Side-chain edits in a minibinder against ribonuclease P protein

The target is the protein component of bacterial ribonuclease P.

Target sequence: MLKKKQRMTKSQFDHYFKSGRKIHGEYLDIIYTESKCFHGAVVVGKKVFKKALLRNKLRRRIYSILYNLHKTHGFFGVYIILSKPTTSRAGFKEVQAEVRSLLAKSGVTQLE

Starting binder sequence: MTKDERQIEDAYNVVDFRLQSAEGPVSIDNTLKRAKKQFKDYSPKMKKVVAEIVIETYRGWAEDNGYKKQLKALEKYDQ

Structure prediction before any mutation:
Amino acid sequence: MLKKKQRMTKSQFDHYFKSGRKIHGEYLDIIYTESKCFHGAVVVGKKVFKKALLRNKLRRRIYSILYNLHKTHGFFGVYIILSKPTTSRAGFKEVQAEVRSLLAKSGVTQLE
Amino acid sequence: MTKDERQIEDAYNVVDFRLQSAEGPVSIDNTLKRAKKQFKDYSPKMKKVVAEIVIETYRGWAEDNGYKKQLKALEKYDQ
């Protein structure tokens, strides 16, 4: 899980959601902003899962993937990760692979 | 994807994040106010759609959390 300082406040989210660069995937979209800080936000809405338990589980999964990649590779930036309804059919490996792919498309080179 | 569809998707994502990150019950009035500010440049028709998305999403969130006062506060928006 992300540390408290690595999470986004509501005001930060609103700002970066509007100003960031959007990159699309099959299951996820990322909105990226270049920064010397590391911040992450993950959104899983009711259109992905009607049950809150499943949304919380997926949200924790995506946060863990992002945090572990950050810890392992030391990259920075502001990342908003948006789940699409198609995410409901994706397994852990598929989600992990897409997070890596979208980070690379945003300009993260440290994931080699 | 059309412009309208993208604007609708954006509205859901912003409102979903705001509610999922709440540390307790927040008011519907404040939730609507924040959404109106975020999407102030949308057409008048789309602003009405955003308000509907907020109310729909807020109702589900309040139901999931057992926030009975917050559910009752929605009655003034139910016509």
């Amino acid at each position: 899980m992300l540390k408290k300082k690595q999470r986004m406040t509501k005001s930060q989210f609103d700002h970066y959601f509007k100003s960031g660069r959007k990159i699309h995937g099959e299951y996820l979209d990322i909105i990226y902003t270049e920064s010397k800080c590391f911040h992450g936000a993950v959104v899983v809405g009711k259109k992905v899962f009607k049950k809150a338990l499943l949304r919380n589980k997926l949200r924790r999964r995506i946060y863990s993937i992002l945090y572990n990649l950050h810890k392992t590779h030391g990259f920075f930036g502001v990342y908003i990760i948006l789940s699409k309804p198609t995410t409901s059919r994706a397994g852990f490996k598929e989600v992990q692979a897409e997070v890596r792919s979208l980070l690379a498309k945003s300009g993260v080179t440290q994931l080699e | 994807m059309t412009k309208d569809e993208r604007q609708i998707e954006d509205a859901y994502n912003v409102v979903d994040f705001r509610l999922q990150s709440a540390e307790g019950p927040v008011s519907i009035d404040n939730t609507l106010k924040r959404a109106k500010k975020q999407f102030k440049d949308y057409s008048p028709k789309m602003k009405k759609v955003v308000a509907e998305i907020v109310i729909e999403t807020y109702r589900g969130w309040a139901e999931d959390n057992g926030y009975k006062k917050q559910l009752k506060a929605l009655e003034k928006y139910d016509q």

Nothing here is measured in the laboratory: all structures and all effects on binding are predictions from a model.

Variant 1. Asn13→Gln lengthens an amide in the binder's first helix that rests against target Phe17 and Leu82. The edit is strongly disfavored by the calculation. No reliable bound structure emerges, so contacts cannot explain why one extra methylene costs so much.

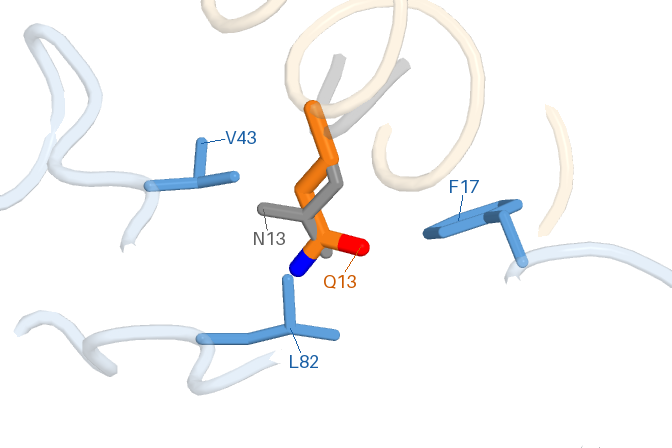
Asn13→Gln beside target Phe17, Val43 and Leu82, with the old side chain in gray, the new one in orange and target residues in blue. These views use one predicted model apiece and draw its polar contacts as dashes; only those that persist from model to model count as bonds in the text.

Variant 2. Tyr12→Phe removes the hydroxyl from a first-helix ring that lies against target Lys47. This is predicted to be very harmful. The model cannot place the binder with confidence, and since the parent sequence shows no hydrogen bond from this hydroxyl to the target, the cause is unclear.

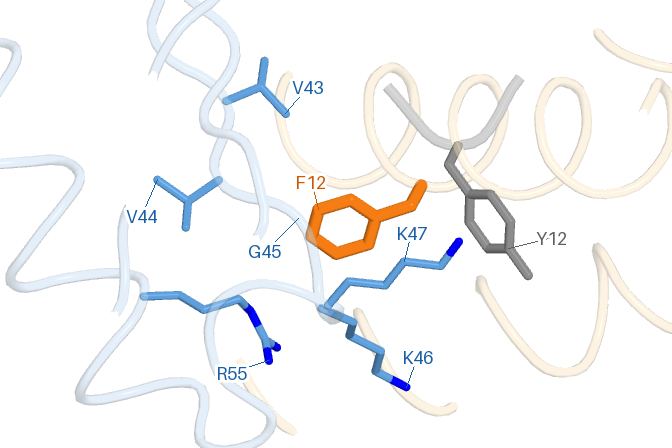
Tyr12→Phe near target Val43 to Lys47 and Arg55.

Variant 3. Gln38→Met alters a residue in the binder's second helix that touches target Asp14 and hydrogen-bonds to its backbone. The variant is more likely to bind, by the model, and becomes the parent sequence. Met38 gives up that bond but lies across target Asp14, Phe17 and Lys18, while its own backbone hydrogen-bonds to Lys18. A flexible nonpolar chain probably suits the aromatic ring and the lysine's hydrocarbon stem better than an amide does.

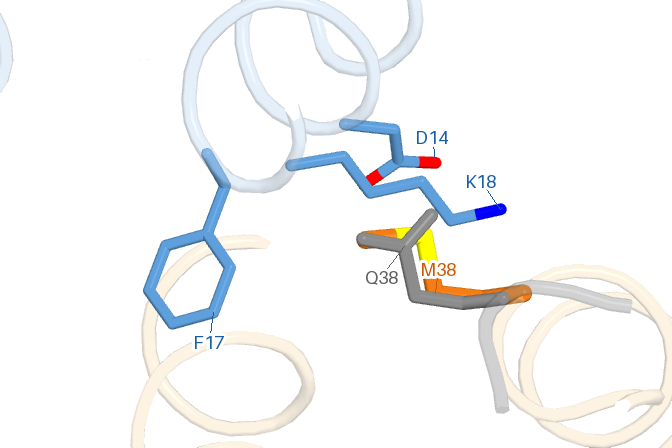
Gln38→Met with target Asp14, Phe17 and Lys18.

Variant 4. Met38→Asp puts a short acid in place of the chain covering target Asp14, Phe17 and Lys18. The calculation strongly disfavors it. No dependable pose is found; lost reach and a negative charge next to target Asp14 are both plausible causes.

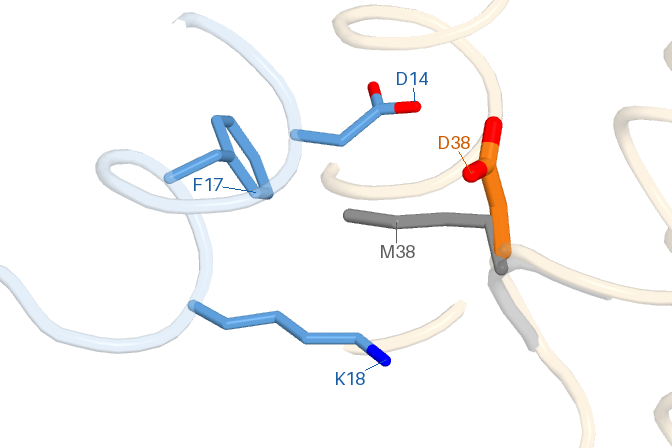
Met38→Asp, overlaid on the parent's pose, with target Asp14, Phe17 and Lys18.

Variant 5. Met38→Ser offers a small, neutral hydroxyl to the same patch of target Asp14, Phe17 and Lys18. By the model, this variant is much less likely to bind. Its placement is again uncertain. Serine carries no charge, which suggests that shortening the side chain is damaging even without repulsion.

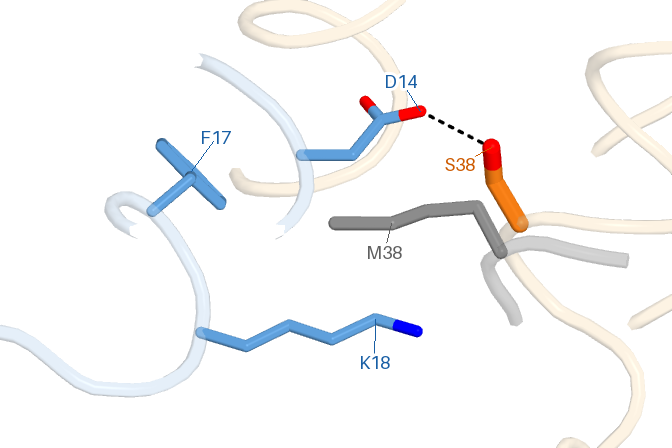
Met38→Ser with target Asp14, Phe17 and Lys18.

Variant 6. Asn13→Tyr brings an aromatic ring to the position touching target Phe17 and Leu82. The edit is predicted to be helpful and is carried forward with Met38. Tyr13 keeps those neighbors, adds target Val43 and hydrogen-bonds to the backbone of target Ser83. The ring probably fills a hydrophobic patch while its hydroxyl finds a polar partner at the edge. Elsewhere, binder Gln20 moves its backbone hydrogen bond from target Val42 to Val44, binder Tyr12 leaves target Lys47, and binder Glu9 draws away from the like-charged target Asp29.

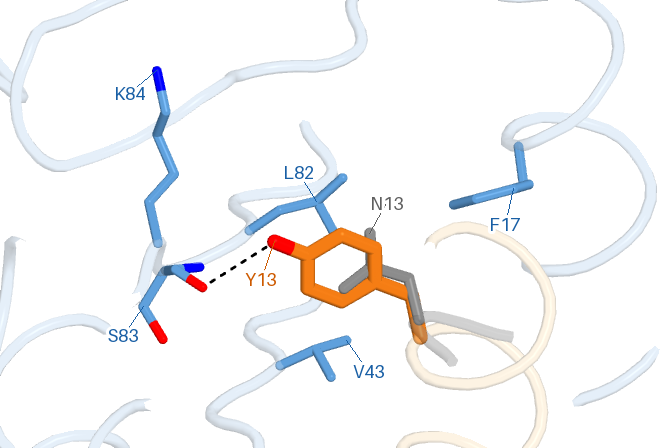
Asn13→Tyr among target Phe17, Val43, Leu82, Ser83 and Lys84.

Variant 7. Tyr13→Leu substitutes an aliphatic chain for the ring that meets target Phe17, Val43, Leu82 and the Ser83 backbone. A large loss in binding is predicted. Leu13 retains Phe17 and Leu82 but neither reaches Val43 nor bonds to Ser83, so hydrophobicity alone seems insufficient here. A hydrogen bond gained between binder Gln20 and target Arg59 does not compensate.

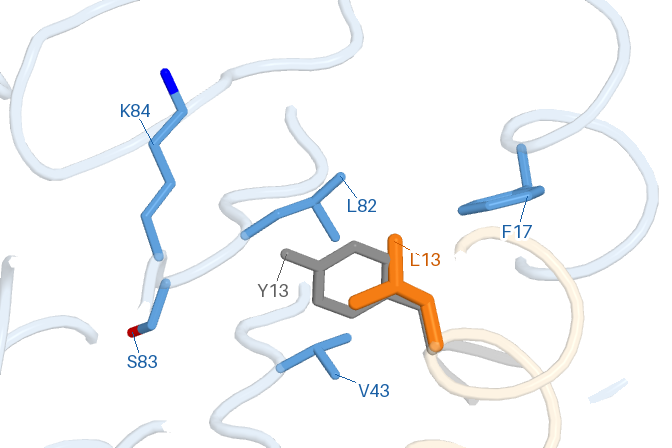
Tyr13→Leu among target Phe17, Val43, Leu82, Ser83 and Lys84.

Variant 8. Gln20→Glu charges a first-helix residue that hydrogen-bonds to the backbone of target Val44 and leans on target Arg59. The edit is heavily disfavored by the calculation. Glu20 forms a salt bridge with Arg59 but loses the backbone bond. A carboxylate cannot donate hydrogen bonds and is costly to strip of water, which may outweigh the new ion pair.

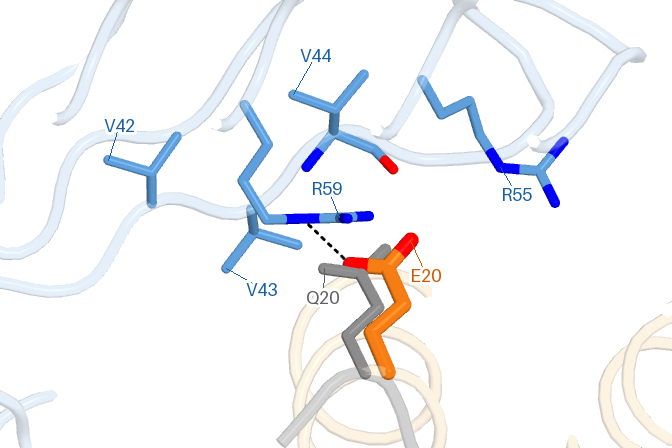
Gln20→Glu near target Val42, Val43, Val44, Arg55 and Arg59.

Variant 9. Gln20→Arg places the opposite charge at this site, where glutamine contacts target Val44 and Arg59. The change is predicted to be harmless but no improvement, and Gln20 stays. Arg20 hydrogen-bonds to target Asn56 while sitting near the like charges of target Arg55 and Arg59. Binder Tyr12 picks up target Gly45 and Lys46, and binder Asp16 settles on target Val43, whereas binder Tyr13 loses its bond to target Ser83 and binder Asp64 leaves target Ala52. These shifts may cancel out, and they suggest that the Val44 bond itself is replaceable.

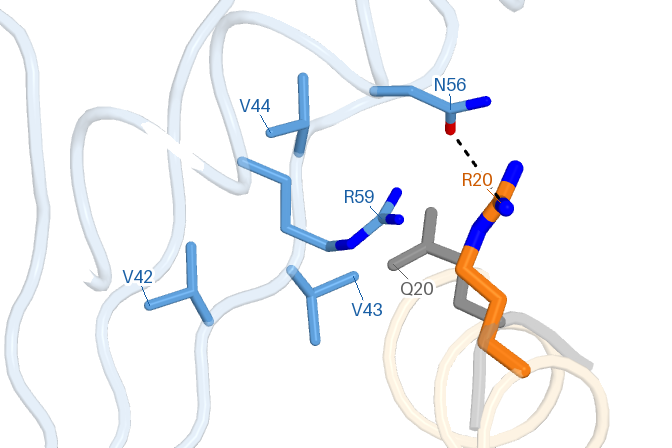
Gln20→Arg near target Val42, Val43, Val44, Asn56 and Arg59.

Variant 10. Tyr13→Ile introduces a β-branched chain where the ring contacts target Phe17, Val43, Leu82 and Ser83. The variant is less likely to bind, by the model. Ile13 preserves the hydrophobic contacts but cannot bond to the Ser83 backbone. Keeping Val43 may be why it suffers less than leucine.

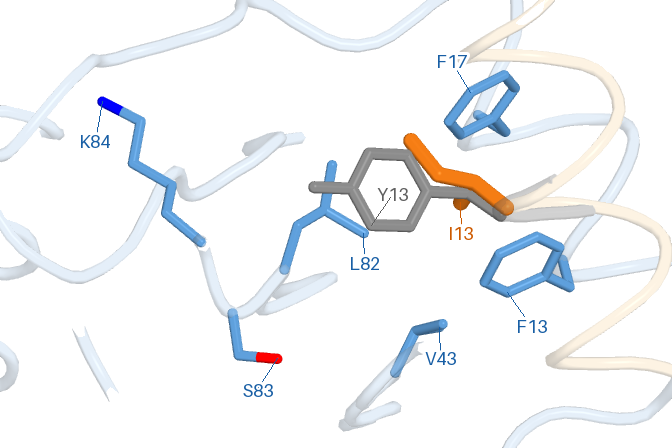
Tyr13→Ile among target Phe13, Phe17, Val43, Leu82, Ser83 and Lys84.

Variant 11. Asp16→Phe enlarges a first-helix residue that only grazes target Val43, Gly45 and Lys46. The prediction is of considerable harm. Phe16 lies against target Val43, Val44, Gly45 and Arg55, and binder Gln20 shifts its bond from target Val44 back to Val42. The added contact does not account for the result; removing an acid from beside a basic loop, or crowding that loop, might.

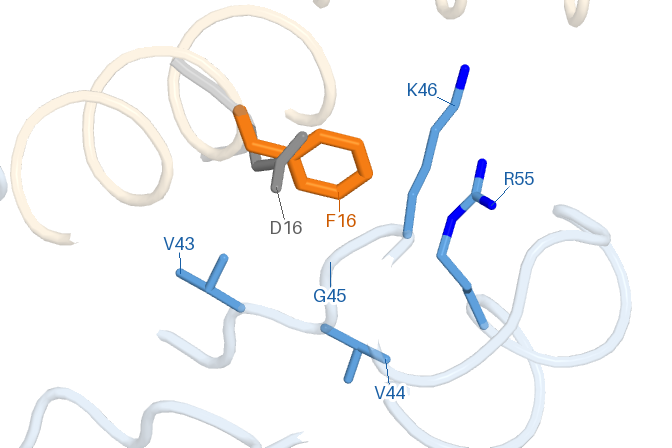
Asp16→Phe near target Val43 to Lys46 and Arg55.

Variant 12. Met38→Ala trims to a methyl group the side chain that, in the current parent sequence, rests on target Asp14 and Lys18. The calculation disfavors this by a wide margin. As with aspartate and serine, no trustworthy complex results. Alanine is nonpolar and suits helices, so missing length is the likeliest common cause.

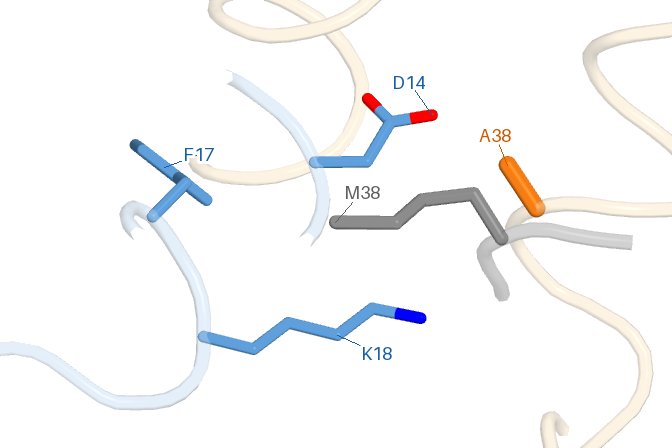
Met38→Ala with target Asp14, Phe17 and Lys18.

Variant 13. Arg18→Tyr replaces a first-helix residue that touches target Lys10 and forms a salt bridge with target Asp14. This variant is far more likely to bind, by the model, and becomes the parent sequence. Tyr18 lies against both residues and hydrogen-bonds to Asp14. Binder Phe17 and Arg34 also gain contact with target Lys10, and binder Met38 regains target Phe17. A neutral ring probably lets the lysine nestle in without an adjacent positive charge, while binder Arg34 still pairs with Asp14.

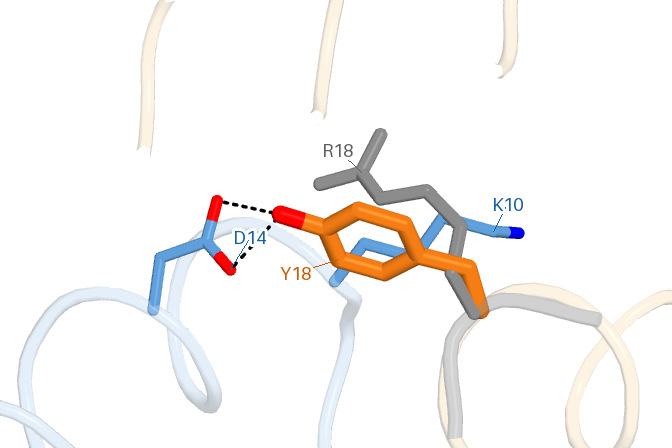
Arg18→Tyr with target Lys10 and Asp14.

Variant 14. Met38→Arg sets a long, charged chain where methionine spans target Asp14, Phe17 and Lys18. The edit is predicted to be harmful. Arg38 forms a salt bridge with Asp14 and still touches Lys18, but the Phe17 contact and the hydrogen bond to Lys18 disappear. Length apparently preserves the pose, yet another ion pair with Asp14 seems a poor exchange for nonpolar packing.

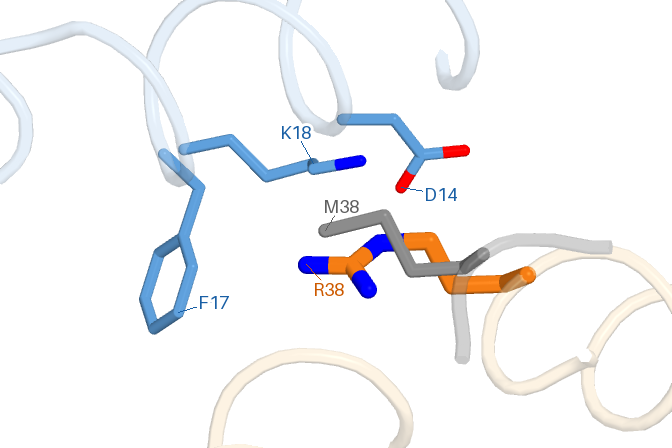
Met38→Arg with target Asp14, Phe17 and Lys18.

Variant 15. Val14→Trp greatly enlarges a first-helix residue tucked against target Phe13 and Phe17. It is disfavored by the calculation. Trp14 keeps target Phe13 and hydrogen-bonds to target Asp14, but loses target Phe17. Binder Tyr18 also parts from Asp14, and binder Phe17 from target Lys10, suggesting that the indole disturbs well-placed neighbors.

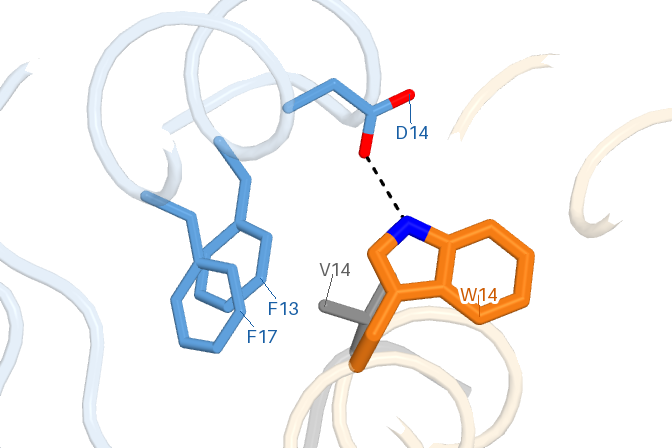
Val14→Trp with target Phe13, Asp14 and Phe17.

Variant 16. Phe17→Tyr adds a hydroxyl to the binder's first-helix ring that sits among target Met8, Lys10, Phe13, Ala41 and Val43. The model finds the edit essentially neutral, and phenylalanine is retained. Tyr17 keeps Phe13, Ala41 and Val43, and trades packing against Met8 and Lys10 for a hydrogen bond to the Met8 backbone. That bond may just repay the cost of accommodating a polar group.

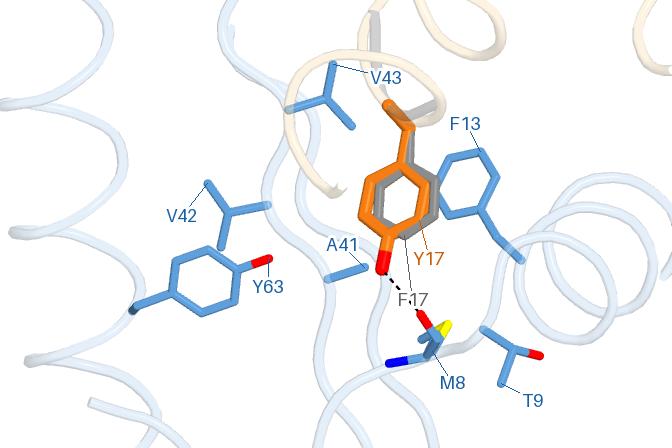
Phe17→Tyr among target Met8, Thr9, Phe13, Ala41, Val42, Val43 and Tyr63.

Variant 17. Phe17→His puts a smaller, more polar ring into the same pocket of target Met8, Lys10, Phe13, Ala41 and Val43. The variant is much less likely to bind, by the model. His17 touches only Phe13 and Val43, and binder Tyr18 loses target Lys10. Imidazole probably underfills a site that accepts either six-membered ring, and minor gains by binder Tyr13 and Arg34 do not make up for it.

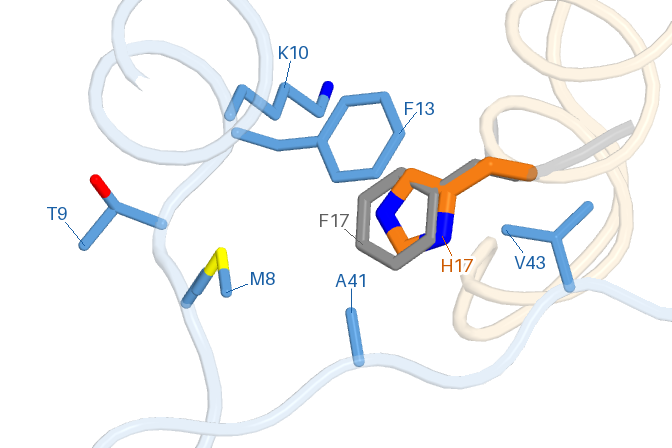
Phe17→His among target Met8, Thr9, Lys10, Phe13, Ala41 and Val43.

The best design overall is variant 13, which carries Asn13→Tyr + Arg18→Tyr + Gln38→Met. It is predicted to be far more likely to bind than the starting design, and its interface is modelled with confidence.

Final binder sequence: MTKDERQIEDAYYVVDFYLQSAEGPVSIDNTLKRAKKMFKDYSPKMKKVVAEIVIETYRGWAEDNGYKKQLKALEKYDQ

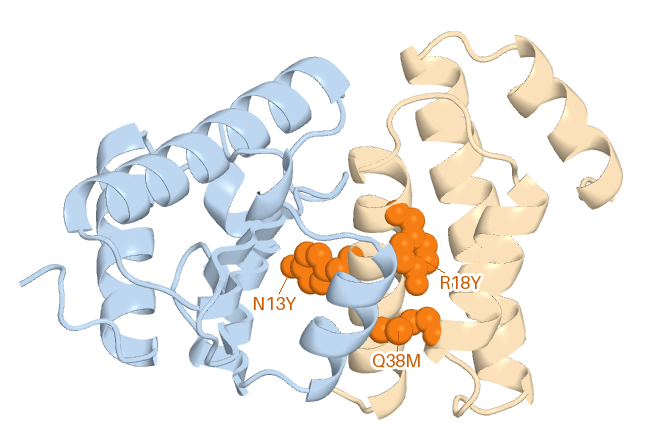
The final complex, with the target in pale blue, the binder in pale orange and the changed side chains Tyr13, Tyr18 and Met38 as orange spheres.

The predictions favor a binder whose first helix covers the hydrophobic surface around target Phe13, Phe17, Val43 and Leu82. Binder position 13 does best with tyrosine, which packs there and reaches the backbone of target Ser83. Position 14 prefers compact valine to tryptophan, and position 17 needs a full-sized aromatic ring, phenylalanine or tyrosine. Position 18 favors tyrosine against target Lys10 and Asp14. In the second helix, position 38 calls for a long, uncharged chain, with methionine the best tried. At position 20, glutamine and arginine serve about equally. Salt bridges from binder Arg34 to target Asp14 and from binder Asp64 to target Arg55 persist in the final model, although neither binder residue is varied.

The calculations argue against short side chains or arginine at binder position 38, glutamine or aliphatic replacements at 13, histidine at 17, glutamate at 20, and phenylalanine at 12 or 16. They also caution against pursuing charge pairs for their own sake: both edits that create a salt bridge at the edited position are disfavored, while the strongly favored Arg18→Tyr gives one up for close packing and a hydrogen bond.